# Side-chain replacements in a minibinder for ribosomal protein bL21

Our target was the large ribosomal subunit protein bL21, from Bacteria candidate phyla.

Target sequence: MDKNIENKKFAIIKLAGTQLKVFEGKQYEVNKLDGKKGDTLEIKDVLLVSDGENTKLGTPLVEGSKVVLEITSQKKDDKIDVFKYKSKSRYRRSAGHRSLISRVSVKEIV

Starting binder sequence: GVAELRRILGLMQRALRERDFDRVDEHHEDFLEALYALFQGVQGYPGRERRRIMREAMRLLARVNALMRRARRLERNQ

Structure prediction before any mutation:
């Protein structure tokens, strides 16, 4: 029994333009996802999955595998006033967008 | 690449012979990291060479999977 690991099940997935190693039951911050807090997402772009005994590597994806995520935080931008510098009489307008991050919980790795 | 995967498998085999299950787990993680790095590294290769490399990597992975199943059985029966 591996004493330092609660759950050995993990996957490497492609999500939001990046690749991440995720463990079942853990939370991660990722680039902004579409959806609301509480929504679940099924990620089928699974590049590798392991349960601690058996590991499958995709070529390029592991067929029949998925990672179920729940969005636990989804921050809408509070407006940042991007600094309006030097050009007060001739303005440069920038609509700051802030919250490009979603937090997700890994509900299940299949 | 593939030589690194073989080296790590050898370390796993030694650790299992010694019944050092913590070290087997450590080397297993190292193997999976090296395997994924190899997979990413060959994406730019010509298809024939990429397929050859991945075929050997998958053979090594099968051996690692068998080793881990045996390690888990031995660990549980301890």
């Amino acid at each position: 029994m591996d004493k330092n690991i609660e759950n050995k099940k993990f996957a490497i997935i492609k999500l939001a333009g990046t690749q991440l190693k995720v463990f079942e039951g853990k939370q991660y911050e990722v680039n902004k996802l579409d959806g609301k807090k509480g929504d679940t997402l099924e990620i089928k772009d699974v590049l590798l999955v392991s349960d601690g005994e058996n590991t499958k590597l995709g070529t390029p994806l592991v067929e029949g595998s998925k990672v179920v995520l729940e969005i636990t935080s989804q921050k809408k931008d509070d407006k940042i006033d991007v600094f309006k510098y030097k050009s007060k009489s001739r303005y440069r307008r920038s609509a700051g967008h802030r919250s490009l991050i979603s937090r997700v919980s890994v509900k299940e790795i299949v | 690449g593939v030589a690194e995967l073989r080296r790590i498998l050898g370390l796993m085999q030694r650790a299992l012979r010694e019944r050092d299950f913590d070290r087997v787990d450590e080397h297993h993680e190292d193997f999976l990291e090296a395997l994924y790095a190899l997979f990413q590294g060959v994406q730019g290769y010509p298809g024939r060479e990429r397929r050859r490399i991945m075929r050997e990597a998958m053979r090594l992975l099968a051996r690692v999977n068998a080793l881990m199943r045996r390690a888990r059985r031995l660990e549980r029966n301890q």

All the structures and binding effects here were computed, and none was tested experimentally.

## N65Y

In the predictions, N65Y seemed to hurt binding badly. On binder helix 3, Asn65 had touched target Asn54 and hydrogen-bonded to the backbone of Thr55. With tyrosine, the binder could not be placed reliably, perhaps because the ring could not reproduce that short-range bond.

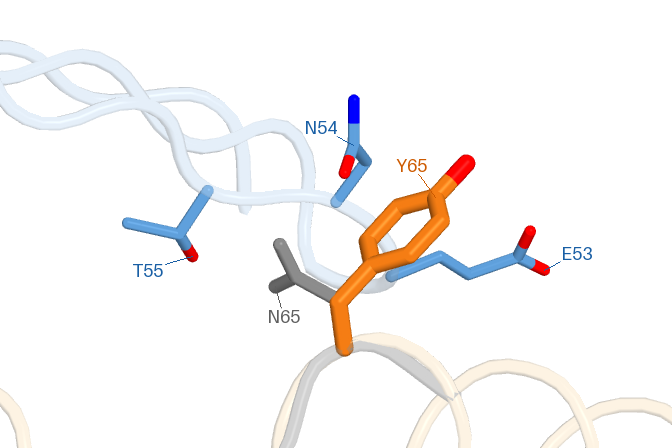
N65Y overlaid on the earlier pose, with the old side chain gray, the new one orange, and target Glu53, Asn54 and Thr55 blue. These views use one predicted model apiece and draw its polar contacts as dashes; the text counts only contacts that most of the models share.

## L32H

For the L32H variant, predicted binding was worse. Leu32, on binder helix 2, had rested against target Phe10 and Thr55, and histidine left the binding geometry uncertain. A polar ring may have suited this partly greasy spot poorly.

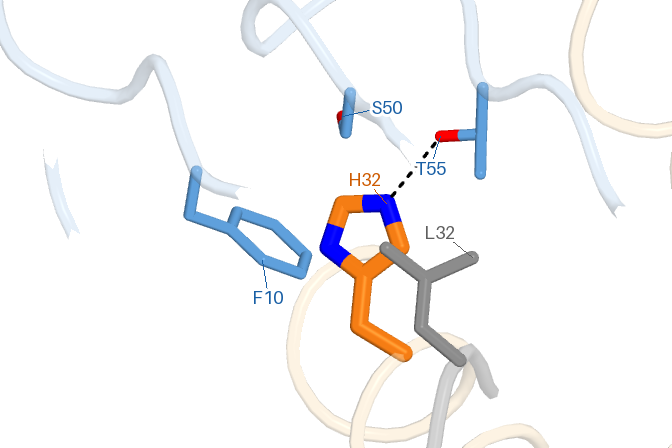
L32H beside target Phe10, Ser50 and Thr55.

## L32A

Per the model, L32A probably boosted affinity greatly. Alanine kept target Phe10 and exchanged Thr55 for Leu48. Now consider its neighbors: binder His28 gained contact with target Phe10 and a hydrogen bond to Thr55, and binder Glu29 reached Phe23, although binder Met58 lost Leu57. The smaller side chain plausibly let helix 2 settle closer. This became our working design.

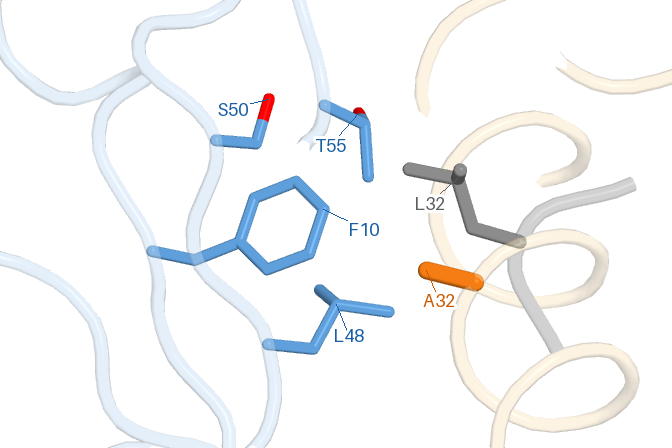
L32A among target Phe10, Leu48, Ser50 and Thr55.

## L35I/L61A/N65G

L35I/L61A/N65G appeared to weaken modeled binding severely. The original residues had touched target Leu57, Thr55 and Asn54, and no dependable arrangement emerged without them. Glycine removed the binder's Asn65 amide and may have loosened helix 3, but we cannot separate the three effects.

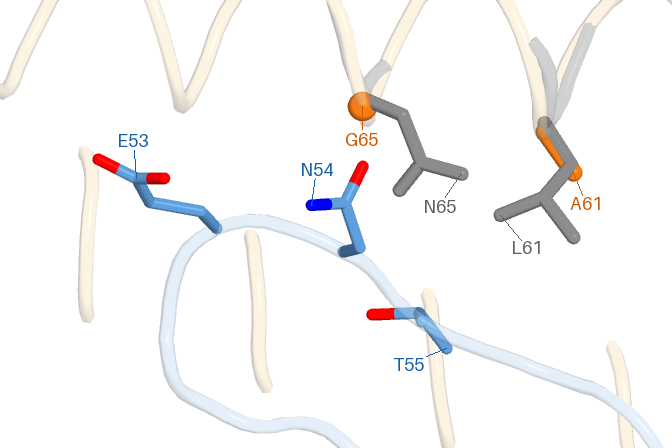
N65G and L61A overlaid on the earlier pose, near target Glu53, Asn54 and Thr55.

## E33D/R76K

With E33D/R76K, the interface was predicted to bind far worse. Both charges were conserved, and binder Asp33 still paired with target Lys21, but Lys76 lost arginine's salt bridge to target Glu53. The binder's Glu29 bridge to Lys21 also disappeared, as did contacts with target Phe10 and Pro60. Side-chain reach and shape apparently mattered beyond charge.

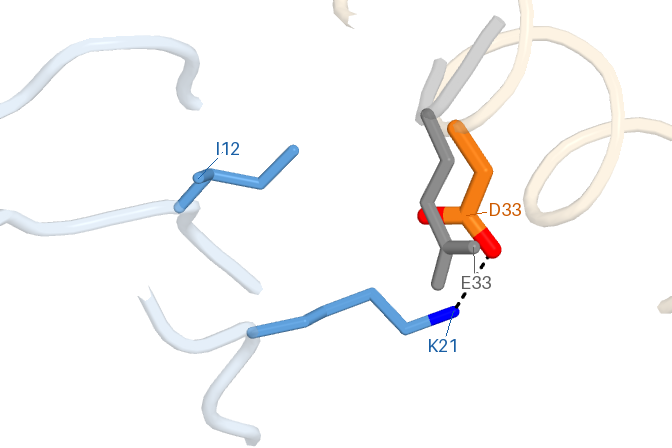
E33D beside target Ile12 and Lys21.

## H28F/E33R/R69K

According to the model, H28F/E33R/R69K probably lowered affinity sharply. Binder Phe28 could not keep histidine's hydrogen bond to target Thr55, and Lys69 lost one to target Asn54. Binder Arg33 put a positive charge beside target Lys21, where a salt bridge had been. Any of these could have contributed.

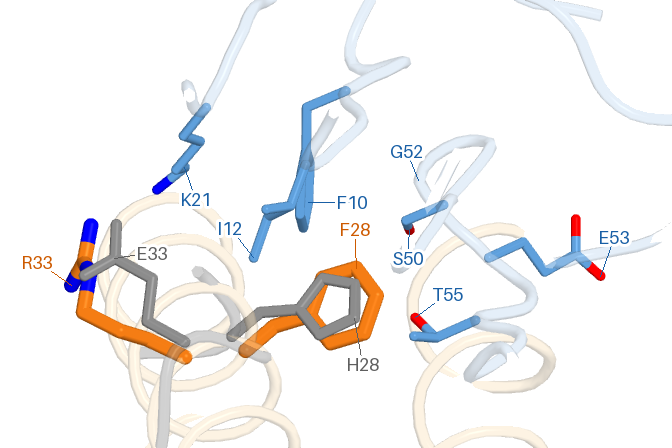
H28F and E33R with target residues including Phe10, Lys21 and Thr55.

## E29Q/E33I/R76V

E29Q/E33I/R76V seemed to hurt predicted binding. Binder positions 29 and 33 kept their packing but gave up their salt bridges to target Lys21, while Val76 could not pair with target Glu53. The variant apparently shed charge pairs without gaining anything in return.

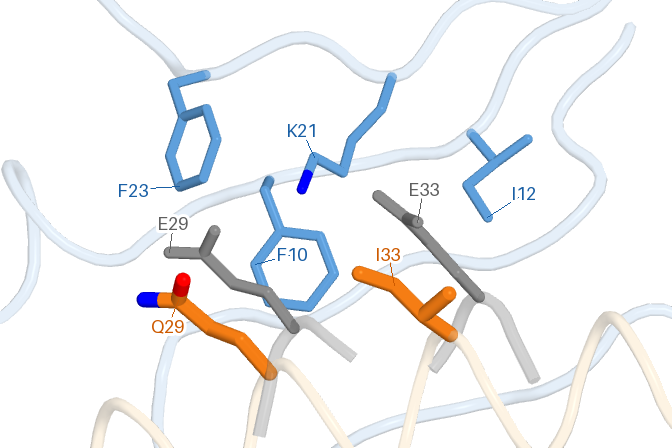
E29Q and E33I near target Phe10, Ile12, Lys21 and Phe23.

## E29V/F39Y

For E29V/F39Y, computed binding was better. Binder Val29 lost the salt bridge but lay against target Lys21 as well as Phe10 and Phe23, a sensible setting for a nonpolar group. Binder Tyr39 retained target Leu57 and Thr59 while releasing Pro60. Neither replacement was tested alone, and both entered the working design.

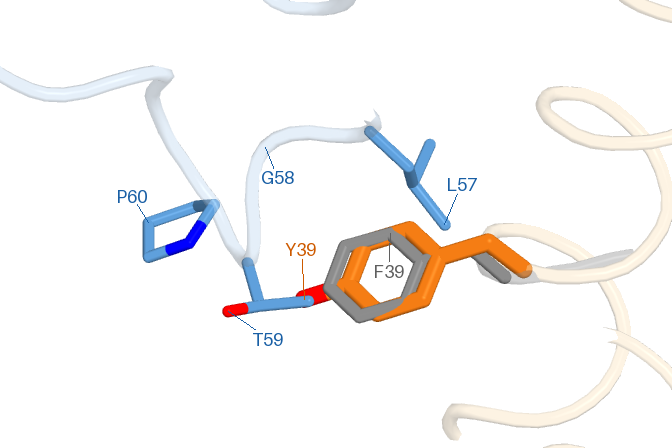
F39Y beside target Leu57, Gly58, Thr59 and Pro60.

## E33Q/L35V/Y36T

The model suggested that E33Q/L35V/Y36T raised affinity. Binder Thr36 kept target Ile12 and Leu47 but lost tyrosine's hydrogen bond to Gln19. Binder Gln33 surrendered the bridge to target Lys21, and Val35 stayed on target Leu57. Meanwhile, binder His28 regained Phe10, and Tyr39 traded target Leu57 for Pro60. Smaller side chains may have seated the helix better, and all three were carried forward.

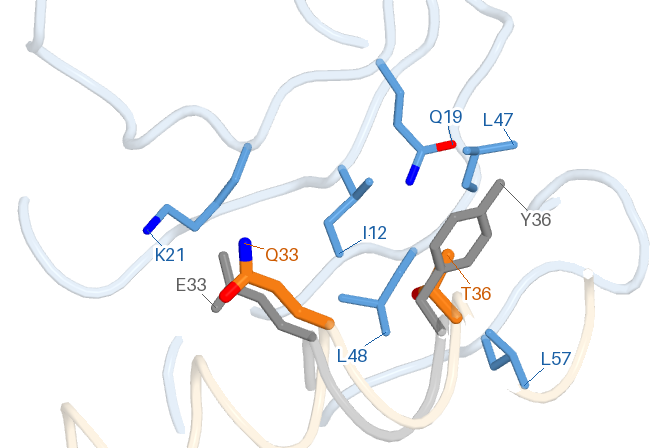
Y36T and E33Q with target residues including Ile12, Gln19, Lys21 and Leu47.

## V29M/Q40S/Q78E

V29M/Q40S/Q78E looked harmful to modeled binding. Binder Met29 lost valine's contact with target Lys21, and Ser40, presumably too short, lost the hydrogen bond to target Gln19. The binder's terminal residue 78 had no consistent partner in either form.

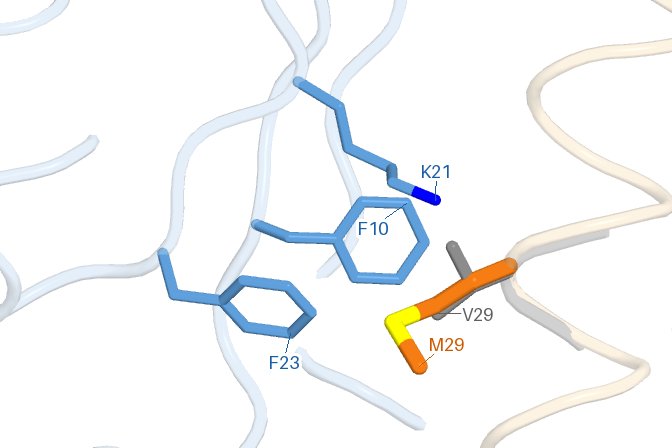
V29M beside target Phe10, Lys21 and Phe23.

## N65Q/R72Q/R76Y

The N65Q/R72Q/R76Y variant was predicted to bind much more weakly, and its placement was unreliable. Binder Arg76 had no lasting contact by this stage, but Asn65 and Arg72 had hydrogen-bonded to the target backbone at Thr55 and Gly52. Such bonds need precise reach, which glutamine may have lacked.

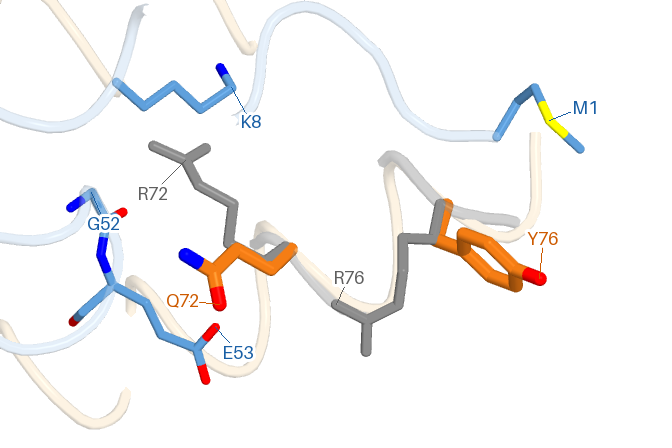
R72Q and R76Y overlaid on the earlier pose, near target Met1, Lys8, Gly52 and Glu53.

## V2I/V35L/E75R

Per the model, V2I/V35L/E75R probably left affinity about the same. Binder position 2 stayed out of the interface, and Leu35 touched target Leu57 as valine had. Binder Arg75 turned a salt bridge with target Lys8 into a like-charge encounter. Its contact with target Ile5, and a new bridge from binder Arg72 to Glu53, may have compensated. The working design stood.

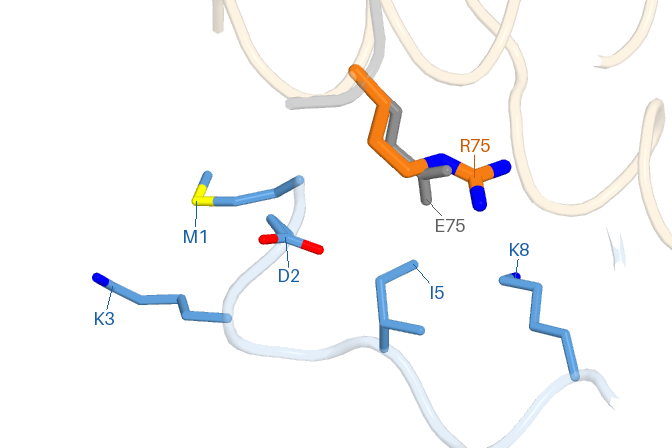
E75R with target residues including Ile5 and Lys8.

## T36V

T36V seemed not to matter for predicted binding, and it was not retained. Valine, similar in shape to threonine, kept target Ile12 and Leu47 and added Leu48. We can infer that the hydroxyl contributed little on this hydrophobic patch.

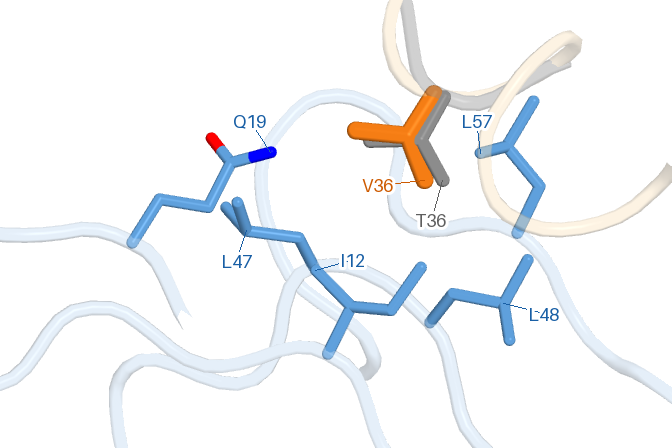
T36V with target residues including Ile12, Leu47 and Leu48.

## A32M/L61Y/M68V

For A32M/L61Y/M68V, modeled binding was far worse. Binder Met32 added target Thr55, Tyr61 added target Leu57, and Val68 kept target Glu53. But notice the cost: binder His28 and Gln40 lost their hydrogen bonds, and Val35 left target Leu57. Extra bulk may have propped the surfaces apart.

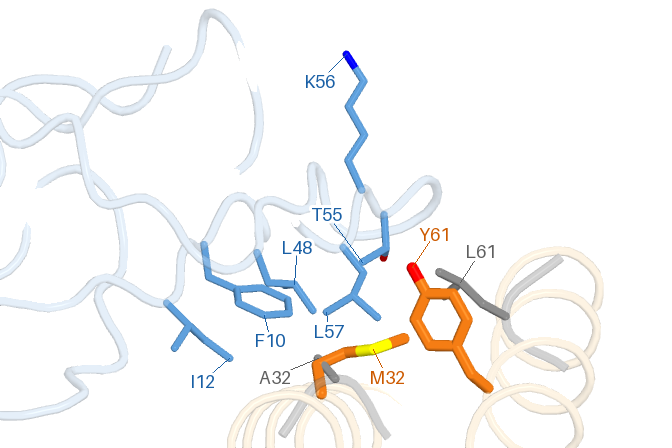
A32M and L61Y with target residues including Phe10, Leu48, Thr55 and Leu57.

## H28Y

By the model's estimate, H28Y hardly altered affinity. Tyrosine preserved histidine's contacts, including the bond to target Thr55, and added Glu53 and a bond to Ser50. Binder Val29 lost target Phe23, however, possibly offsetting those gains. The working design kept histidine.

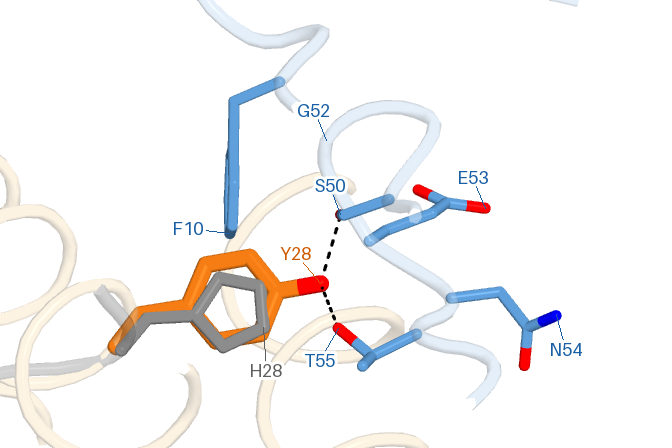
H28Y with target residues including Phe10, Ser50 and Thr55.

## T36G/R69E

T36G/R69E appeared to damage computed binding heavily. Binder Gly36 had no side chain to cover target Ile12 and Leu47, and glycine tends to destabilize helices. Binder Glu69 only grazed target Glu53, whose charge could have repelled it. Either replacement might explain the decline.

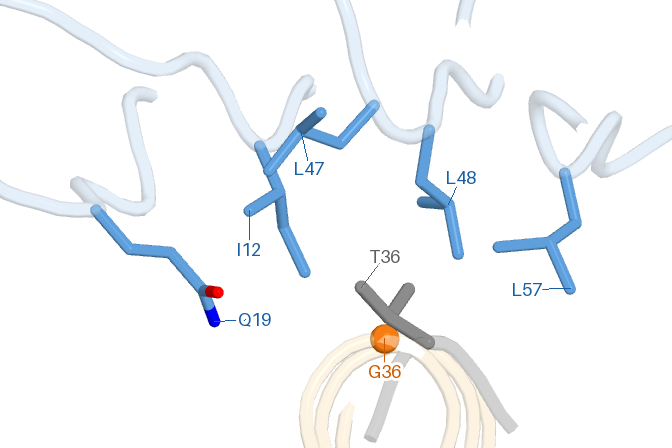
T36G with target residues including Ile12, Leu47 and Leu48.

## T36Y/M68H/R76F

With T36Y/M68H/R76F, the interface was expected to bind far worse. Binder Tyr36 recovered its bond to target Gln19 but lost Ile12, while binder His68 and Phe76 merely brushed the target. Binder His28 and Val35 also lost packing. One restored hydrogen bond apparently could not make up for a poorer overall fit.

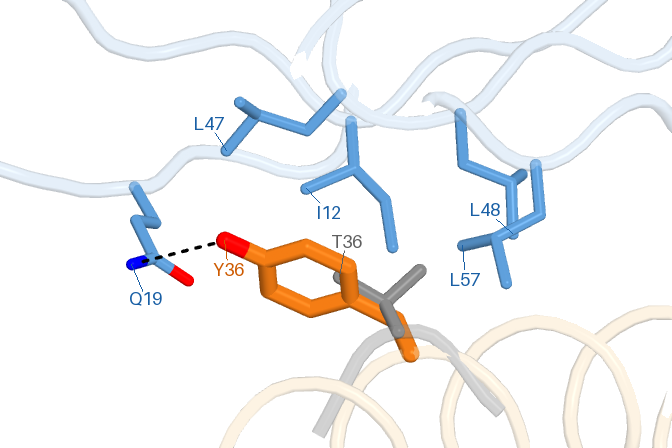
T36Y with target residues including Ile12, Gln19, Leu47 and Leu57.

## The resulting design

The best design carried E29V/L32A/E33Q/L35V/Y36T/F39Y. Its interface was confidently modeled, and it was predicted to bind far better than the start.

Final binder sequence: GVAELRRILGLMQRALRERDFDRVDEHHVDFAQAVTALYQGVQGYPGRERRRIMREAMRLLARVNALMRRARRLERNQ

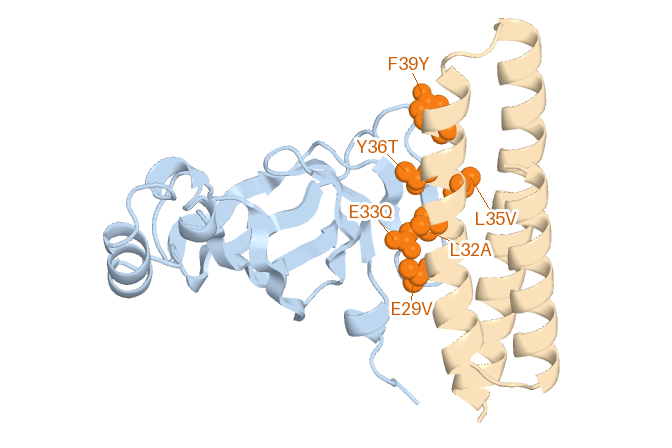
The final complex, with the target pale blue, the binder pale orange and the changed side chains as orange spheres.

So what did this target want? On binder helix 2, the predictions favored compact side chains, most clearly alanine at 32 against target Phe10 and Leu48. Valine at 29 and threonine or valine at 36 suited the nearby hydrophobic surface, though their advantage came from grouped replacements. Valine or leucine at 35 covered target Leu57, and tyrosine at 39 lay on Thr59 and Pro60. Histidine or tyrosine at 28 supplied a hydrogen bond to target Thr55, and glutamine at 40 supplied one to Gln19.

On binder helix 3, the predictions favored keeping Asn65 and, on less direct evidence, Leu61, Met68, Arg69 and Arg72 along target residues 52 to 55. They argued against bulk at binder positions 32 and 65. More tentatively, they disfavored glycine in the contacting helices, like charges facing target Lys21 or Glu53, and giving up salt bridges without a gain in packing.